Q: The target is a low-complexity protein from Limnothrix.

Target sequence: MYLARSPRQWADWRAQQGDRPADLRGADLSGWRLPQWDLTGAQLQQAILDRADLQGANGSHLQGLGLRAIGMQGFGIQLRHSQAIAANFRQADLRHADLRDVSWAGVNLAEADLRGANLSRGQLARSTWAFTRAQGAILQGALLDRALVLGAEFGQLQAHGLQARELRGDRSHWAAAQLAEADLSGASLVGADFAWANLSDANLQGADLRGANLHGANLCRADLRGALLTDADWSLSITLDTLWPEP

Starting binder: MKKKKDLYLIFFFFAEDGKVKAKVIIWSKRKEKGLFKFYVEGEFNENVVEEIFKEIEKRAEKIIEEYLKQ

Computed backbone of the complex, before any changes:
């Protein structure tokens, strides 16, 4: 395998391969230094990138089914349109990553750092976000149905129109998140913190919000029919036209 | 209420031995512990996560029904 000493040498070598995407399936690239490398369209199925340095690399359109990238250093990585079904990014640094339009069903992002990442329109159903740091991330139009977000930090999230039906988010943190028109129906959100969140027009039917903090939240036209609200706090919330569960 | 609302599924997917696998825990909120654990696996294809999840739901439903009869 040719191993270039710079991103430019790597790009030149790739051009010599007739613009074919690099075939790195099953390769062990643990700890490699790949900053700003052009991995566009690379085949990385079941490859290992544990602790590899991919800061600013271009992984757009990469094929990463079952990719393992535990602790990967991916600050500013471009992964738009990548496919990483069931990939493992546990503890990865993905701050300011471009993750728009990803196909990442079942991905493990537990304890990853996604602050400032853009996941708009991402397909992340059934993904794992346990204790993930995602303050200020962008999730507009993303699909997180049935994701596990136990203890995740979603403060100040930009997530208008988020689809997160049956989300499993006990003790997750959503302070000041923008969740207008989000679908959180059937979600488990016991003890979740939504202080000052915008939940206007949100679907929360059947959600388990026992002990949740909704202090100061915007609940205008939110649908809480069937929700469990024992011990929830909605002091100072805005409740114009809120649909409440039966007593 | 000790029914379905006390129990929920914790699961995550991973790749191993050329397959996609899921570890599943049926968790009790009241007891704050996992009551049952099992694994499901599937072949690599773009539908594998959905296929595995359907099997998770089927198997978990049976286990939960038996547990709640006690």
């Amino acid at each position: 395998m040719y191993l270039a000493r710079s991103p430019r040498q790597w790009a030149d070598w790739r051009a010599q391969q007739g613009d074919r995407p690099a075939d790195l399936r099953g390769a062990d690239l643990s700890g490699w230094r790949l900053p700003q490398w052009d991995l566009t369209g690379a085949q990385l199925q079941q490859a290992i990138l544990d602790r590899a340095d991919l800061q600013g690399a271009n992984g757009s359109h990469l094929q990463g089914l079952g990719l393992r990238a535990i602790g990967m250093q991916g600050f500013g990585i471009q992964l738009r349109h990548s496919q990483a079904i069931a990939a493992n990014f546990r503890q990865a640094d993905l701050r300011h990553a471009d993750l728009r339009d990803v196909s990442w069903a079942g991905v493990n992002l537990a304890e990853a750092d996604l602050r400032g990442a853009n996941l708009s329109r991402g397909q992340l159903a059934r993904s794992t976000w346990a204790f993930t740091r995602a303050q200020g991330a962008i999730l507009q139009g993303a699909l997180l149905d049935r994701a596990l977000v136990l203890g995740a930090e979603f403060g100040q999230l930009q997530a208008h129109g988020l689809q997160a039906r049956e989300l499993r988010g006990d003790r997750s943190h959503w302070a000041a998140a923008q969740l207008a028109e989000a679908d959180l129906s059937g979600a488990s959100l016991v003890g979740a913190d939504f202080a000052w969140a915008n939940l206007s027009d949100a679907n929360l039917q059947g959600a388990d919000l026992r002990g949740a903090n909704l202090h100061g939240a915007n609940l205008c036209r939110a649908d809480l029919r069937g929700a469990l609200l024992t011990d929830a706090d909605w002091s100072l919330s805005i409740t114009l036209d809120t649909l409440w569960p039966e007593p | 209420m000790k029914k379905k609302k006390d129990l929920y599924l914790i699961f995550f997917f991973f790749a191993e031995d050329g397959k996609v696998k899921a570890k599943v825990i049926i968790w009790s909120k009241r007891k704050e512990k996992g009551l049952f654990k099992f694994y499901v696996e599937g072949e690599f294809n773009e539908n594998v996560v959905e296929e595995i999840f359907k099997e998770i739901e089927k198997r978990a439903e049976k286990i939960i029904e038996e547990y709640l009869k006690q």

A: Every structure and binding outcome here is computed, not measured.

Q: What does Y8R+F13R do to the starting binder?

A: Predicted binding is weaker. On the binder's first strand, Y8 rests against target R168 and D170, and F13 against target A86 and G106. The variant cannot be placed reliably, so its contacts are unknown. Arginine may be unwelcome near R168, or a poor cover for the small, uncharged A86 and G106. The start remains the template, the best design so far.

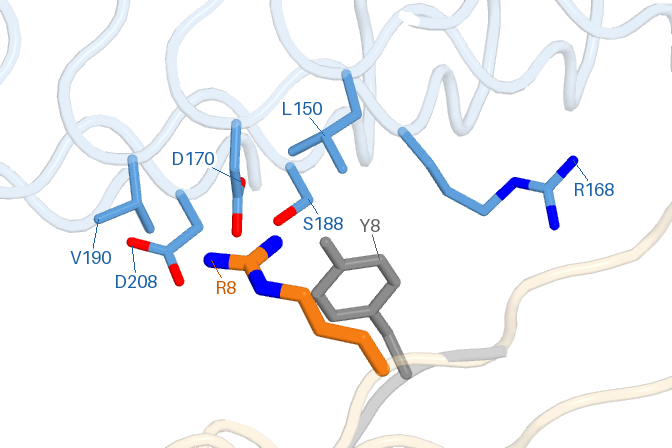
Y8R overlaid on the template near target R168 and D170, with the old side chain gray, the new one orange and target residues blue. Throughout, dashed lines are the polar contacts of just the one model drawn; the description keeps to bonds found in a majority of the models.

Q: How does F13Y+G18I+K29Y fare?

A: The modelled interaction gets weaker. Binder loop residue K29 has a hydrogen bond to target S188 and a salt bridge to D208, and tyrosine cannot supply that charge. F13Y adds a hydroxyl near target A86 and G106, while G18I replaces a flexible loop glycine beside target Q46. With no dependable structure for the variant, the cause stays open.

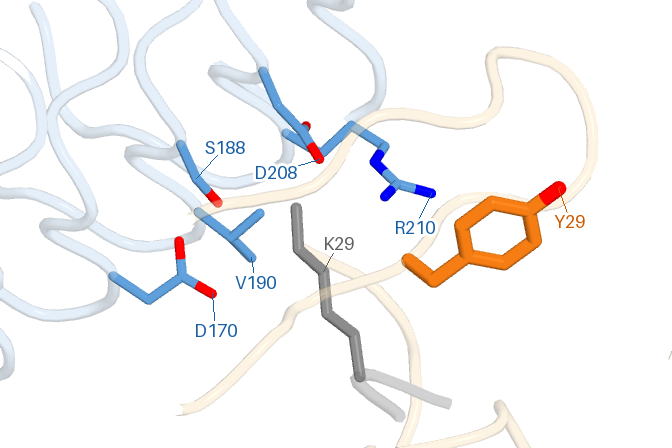
K29Y overlaid on the template, near target S188, D208 and R210.

Q: And F14R+F53Q?

A: This pair is predicted to be damaging. Binder F14, on the first strand, only grazes target A86, whereas F53 on the helix lies against target R126 and R146. Aromatic rings pack well against arginine, so losing that ring is a plausible cause, but the variant's placement is uncertain and F14R could contribute.

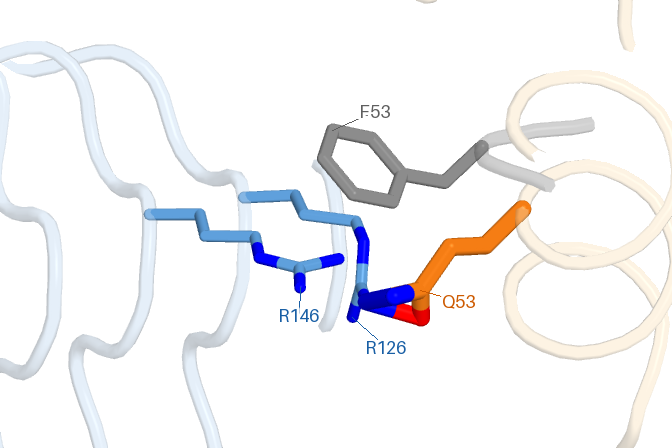
F53Q beside target R126 and R146.

Q: What happens with F14M+V48L+E57R?

A: Predicted binding is weaker than the template's. Binder F14 and helix residue V48 make only light contact with target A86 and I85, respectively. Helix residue E57 forms a salt bridge with target R146, so E57R could turn attraction into repulsion. That is an inference, since no trustworthy complex emerges.

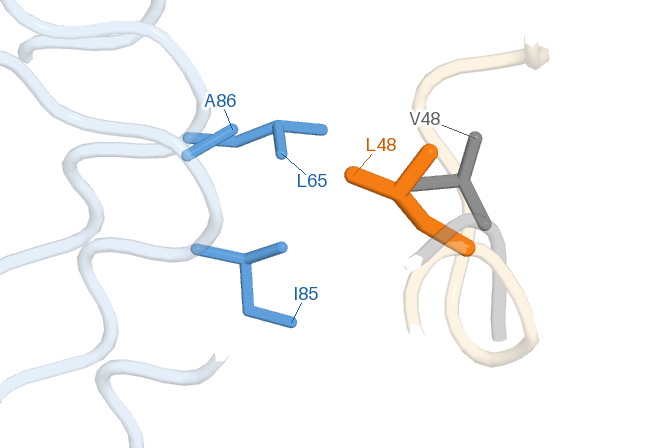
V48L overlaid on the template, near target L65, I85 and A86.

Q: What about Y8L alone?

A: Predicted binding is stronger, and this variant becomes the template. Leucine keeps the first strand's contact with target R168 but gives up the one with D170. Elsewhere, binder K5 gains a backbone hydrogen bond to target R210. A smaller nonpolar side chain may let this end of the binder settle more comfortably.

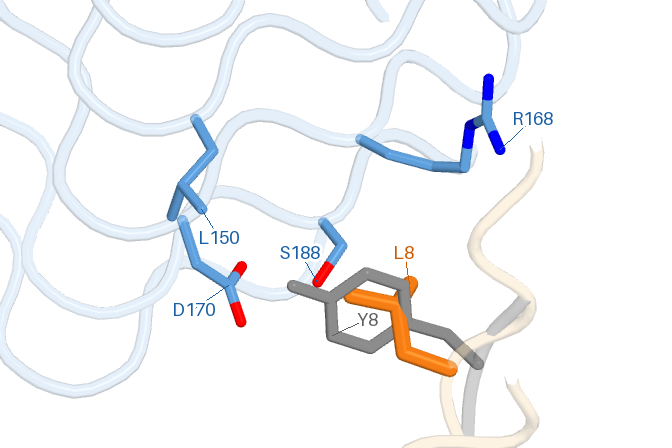
Y8L beside target R168 and D170.

Q: Where does F13Q+K29Q+F53E lead?

A: To much weaker predicted binding, with no reliable placement on the target. The binder loses the F13 ring against target G106, the K29 charge that pairs with target D208, and the F53 ring against target R126 and R146. These lie in separate parts of the interface, and the trial cannot say which matters most.

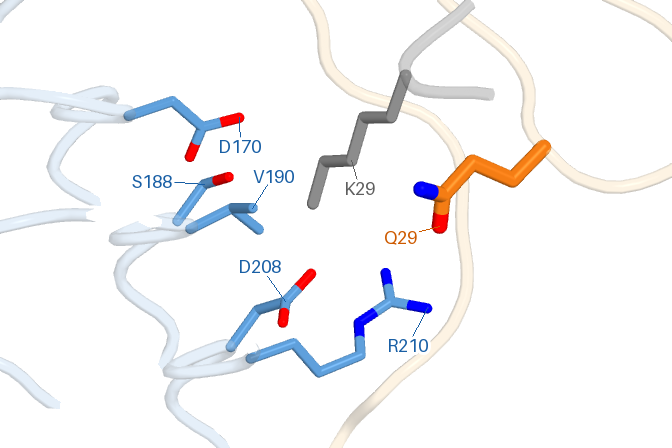
K29Q overlaid on the template, near target S188, D208 and R210.

Q: How does F44M+F53W compare?

A: It is predicted to be advantageous, and both substitutions join the template. In a binder loop, M44 keeps phenylalanine's contacts with target Q46 and L65, though not with G66. On the helix, W53 lies against target R126 and R146 just as F53 does. The broader ring may cover those arginines better, or flexible methionine may fit its patch better; neither is tested alone.

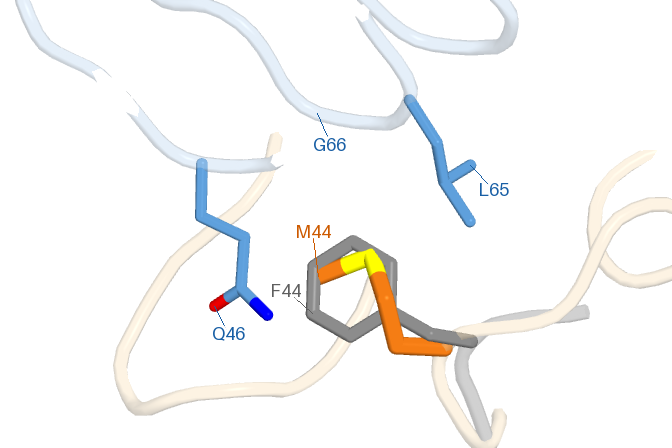
F44M beside target Q46, L65 and G66.

Q: What does K5D+F12V+E46N do?

A: The modelled interaction gets stronger, so all three are carried forward. Binder loop residue D5 keeps the backbone hydrogen bond to target R210 and adds contact with L228. On the first strand, V12 meets target T128 as phenylalanine does. Binder loop residue N46 sits against target I85, where glutamate only brushes L65 and I85. Swapping positive charge for negative near R210 may help, but the credit belongs to the set.

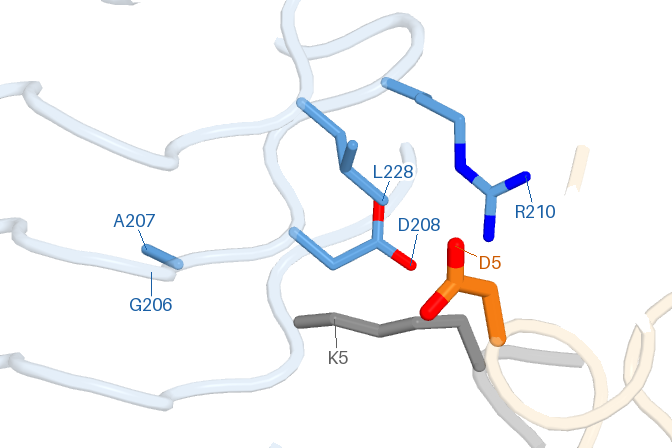
K5D near target D208, R210 and L228.

Q: And L8P+F11Y+V48G?

A: Predicted binding is far weaker, and the variant has no well-defined position on the target. In the template, L8 touches target R168, F11 lies among target R126, R146 and R168, and V48 skims target L65 and I85. Proline tends to disrupt strands and glycine to loosen helices, so the fold may suffer, whatever the added hydroxyl at position 11 does.

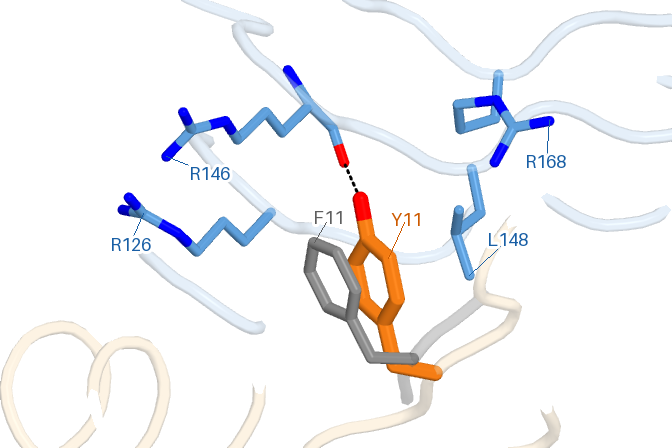
F11Y beside target R126, R146 and R168.

Q: What is the effect of F13M by itself?

A: It is predicted to be severely damaging. Binder F13 presses against target G106 and R126, while methionine makes only glancing contact with G106 and N108. Glycine has no side chain and leaves its backbone exposed, so a flat ring probably covers this spot in a way a slender, flexible chain cannot.

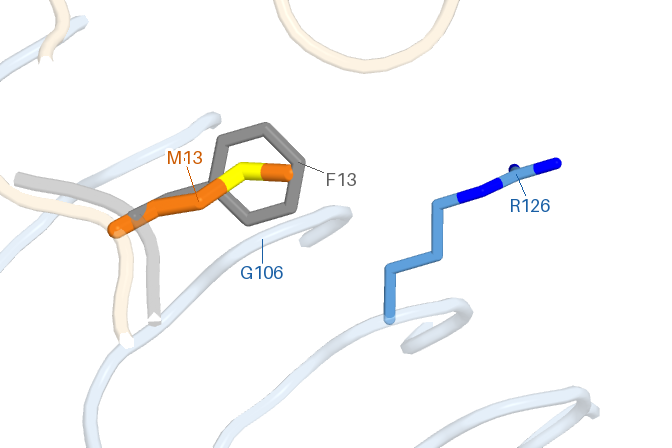
F13M beside target G106 and R126.

Q: How about F13Y+V48M?

A: The modelled interaction gets much weaker. Binder Y13 still meets target G106 and R126, while M48 has no consistent contact in place of valine's faint ones with target L65 and I85. Farther away, binder D5 leaves target L228, and binder L9 loses its backbone hydrogen bond to target R168. This suggests the binder shifts, but the local contacts do not show why.

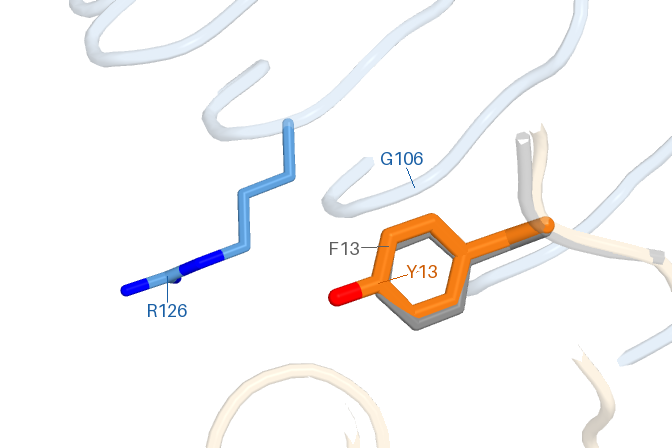
F13Y beside target G106 and R126.

Q: What comes of L9Y+V20R?

A: Much weaker predicted binding, without a credible complex to inspect. Binder L9 bonds to target R168 through its backbone, which tyrosine could in principle also do. V20, on the second strand, rests on target A86, where a long, charged arginine may fit poorly. Either substitution might also disturb the binder's own packing.

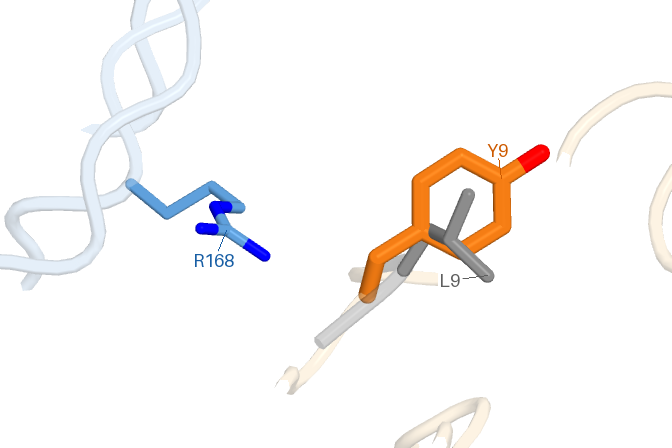
L9Y overlaid on the template, near target R168.

Q: What does the trial with L9G+A15F+K29E show?

A: The combination is predicted to be highly damaging, and its contacts cannot be assigned. Glycine may loosen the strand that bonds to target R168, and phenylalanine may crowd the spot where binder A15 meets target G66. K29E puts a negative charge near target D208, the lysine's salt-bridge partner, although it also removes a like-charge pairing with target R210.

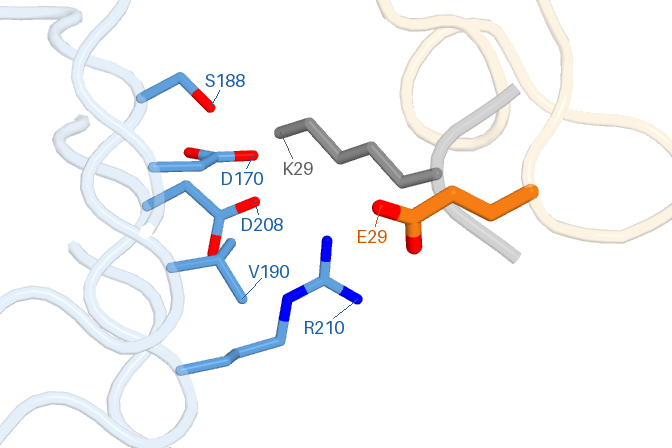
K29E overlaid on the template, near target D170, D208 and R210.

Q: And G18N+N45S+N46E?

A: These loop substitutions are predicted to be tolerated, with binding about unchanged, and the template stays. Binder N18 forms a hydrogen bond to target Q46, which glycine hardly reaches. S45, like asparagine, just brushes target L65, and E46 trades packing on target I85 for faint contact with Q83 and I85. A gain and a loss may cancel, or each may matter little.

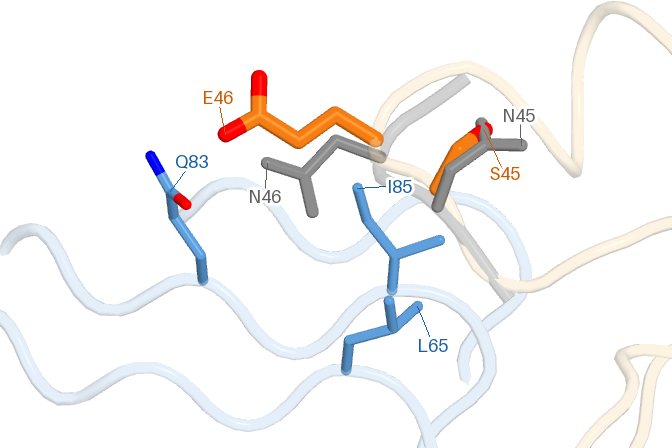
N45S+N46E near target L65, Q83 and I85.

Q: How does L9N+F11S turn out?

A: Predicted binding is weaker. Binder N9 retains the backbone hydrogen bond to target R168. S11, however, only grazes target T128, whereas phenylalanine reaches R126, R146 and R168. The lost ring is the likelier cause, though a polar residue at position 9 may carry its own cost.

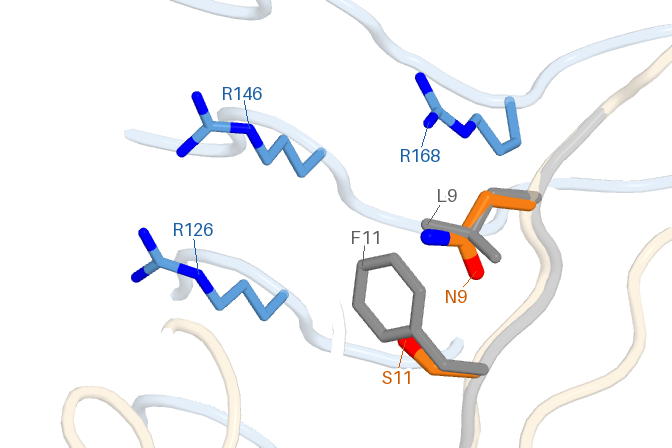
L9N+F11S beside target R126, R146 and R168.

Q: What about I10E+N46V+W53E?

A: The modelled interaction gets far weaker. Binder E53 still touches target R126 and R146 and even forms salt bridges with them. E10 keeps isoleucine's light contact with target R168 but not L148, and V46 scarcely reaches target I85. Meanwhile, binder D5 loses target L228, and binder L8 and L9 lose their packing and backbone bond with target R168. Matching charges apparently cannot make up for what the set disrupts.

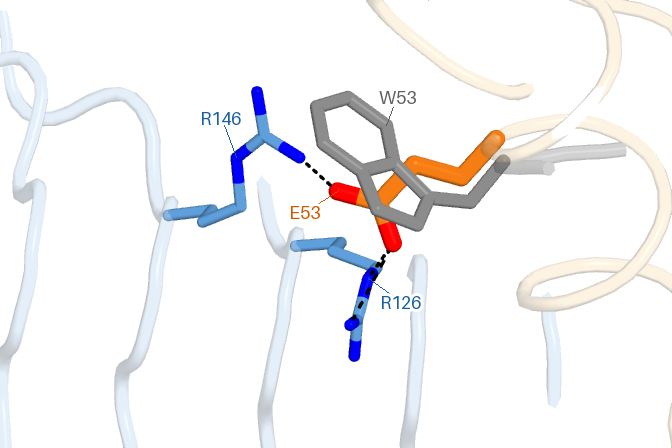
W53E beside target R126 and R146.

Q: Which design is best overall?

A: The template carrying K5D+Y8L+F12V+F44M+E46N+F53W. Its predicted binding is far stronger than the start's, and its interface is modelled with confidence.

Final binder: MKKKDDLLLIFVFFAEDGKVKAKVIIWSKRKEKGLFKFYVEGEMNNNVVEEIWKEIEKRAEKIIEEYLKQ

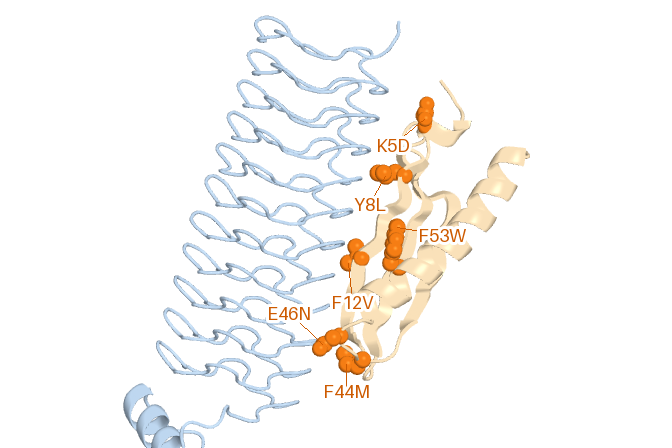
The whole final complex, with the target pale blue, the binder pale orange and side chains that differ from the start as orange spheres.

Q: What does this target want from a binder?

A: The predictions favor aromatic and nonpolar side chains against its arginines: binder F11 among target R126, R146 and R168, W53 against R126 and R146, and leucine over tyrosine at position 8, beside R168. Binder F13 covers target G106 and R126, and has direct support, since methionine alone there makes predicted binding much weaker.

Around these, the best design uses compact binder residues: V12 on target T128, A15 on G66, V20 on A86, and V49 on I85, A105, G106 and R126. In the loops, binder M44 meets target Q46 and L65, N46 meets I85, and positive K29 pairs with D208. Binder D5 and L9 make backbone hydrogen bonds to target R210 and R168.

The predictions disfavor variants that replace the rings at binder positions 11, 13 and 53 with polar or charged side chains, remove the positive charge at 29, or put proline or glycine into the first strand or helix. Those warnings come from combined substitutions, so each is less certain by itself.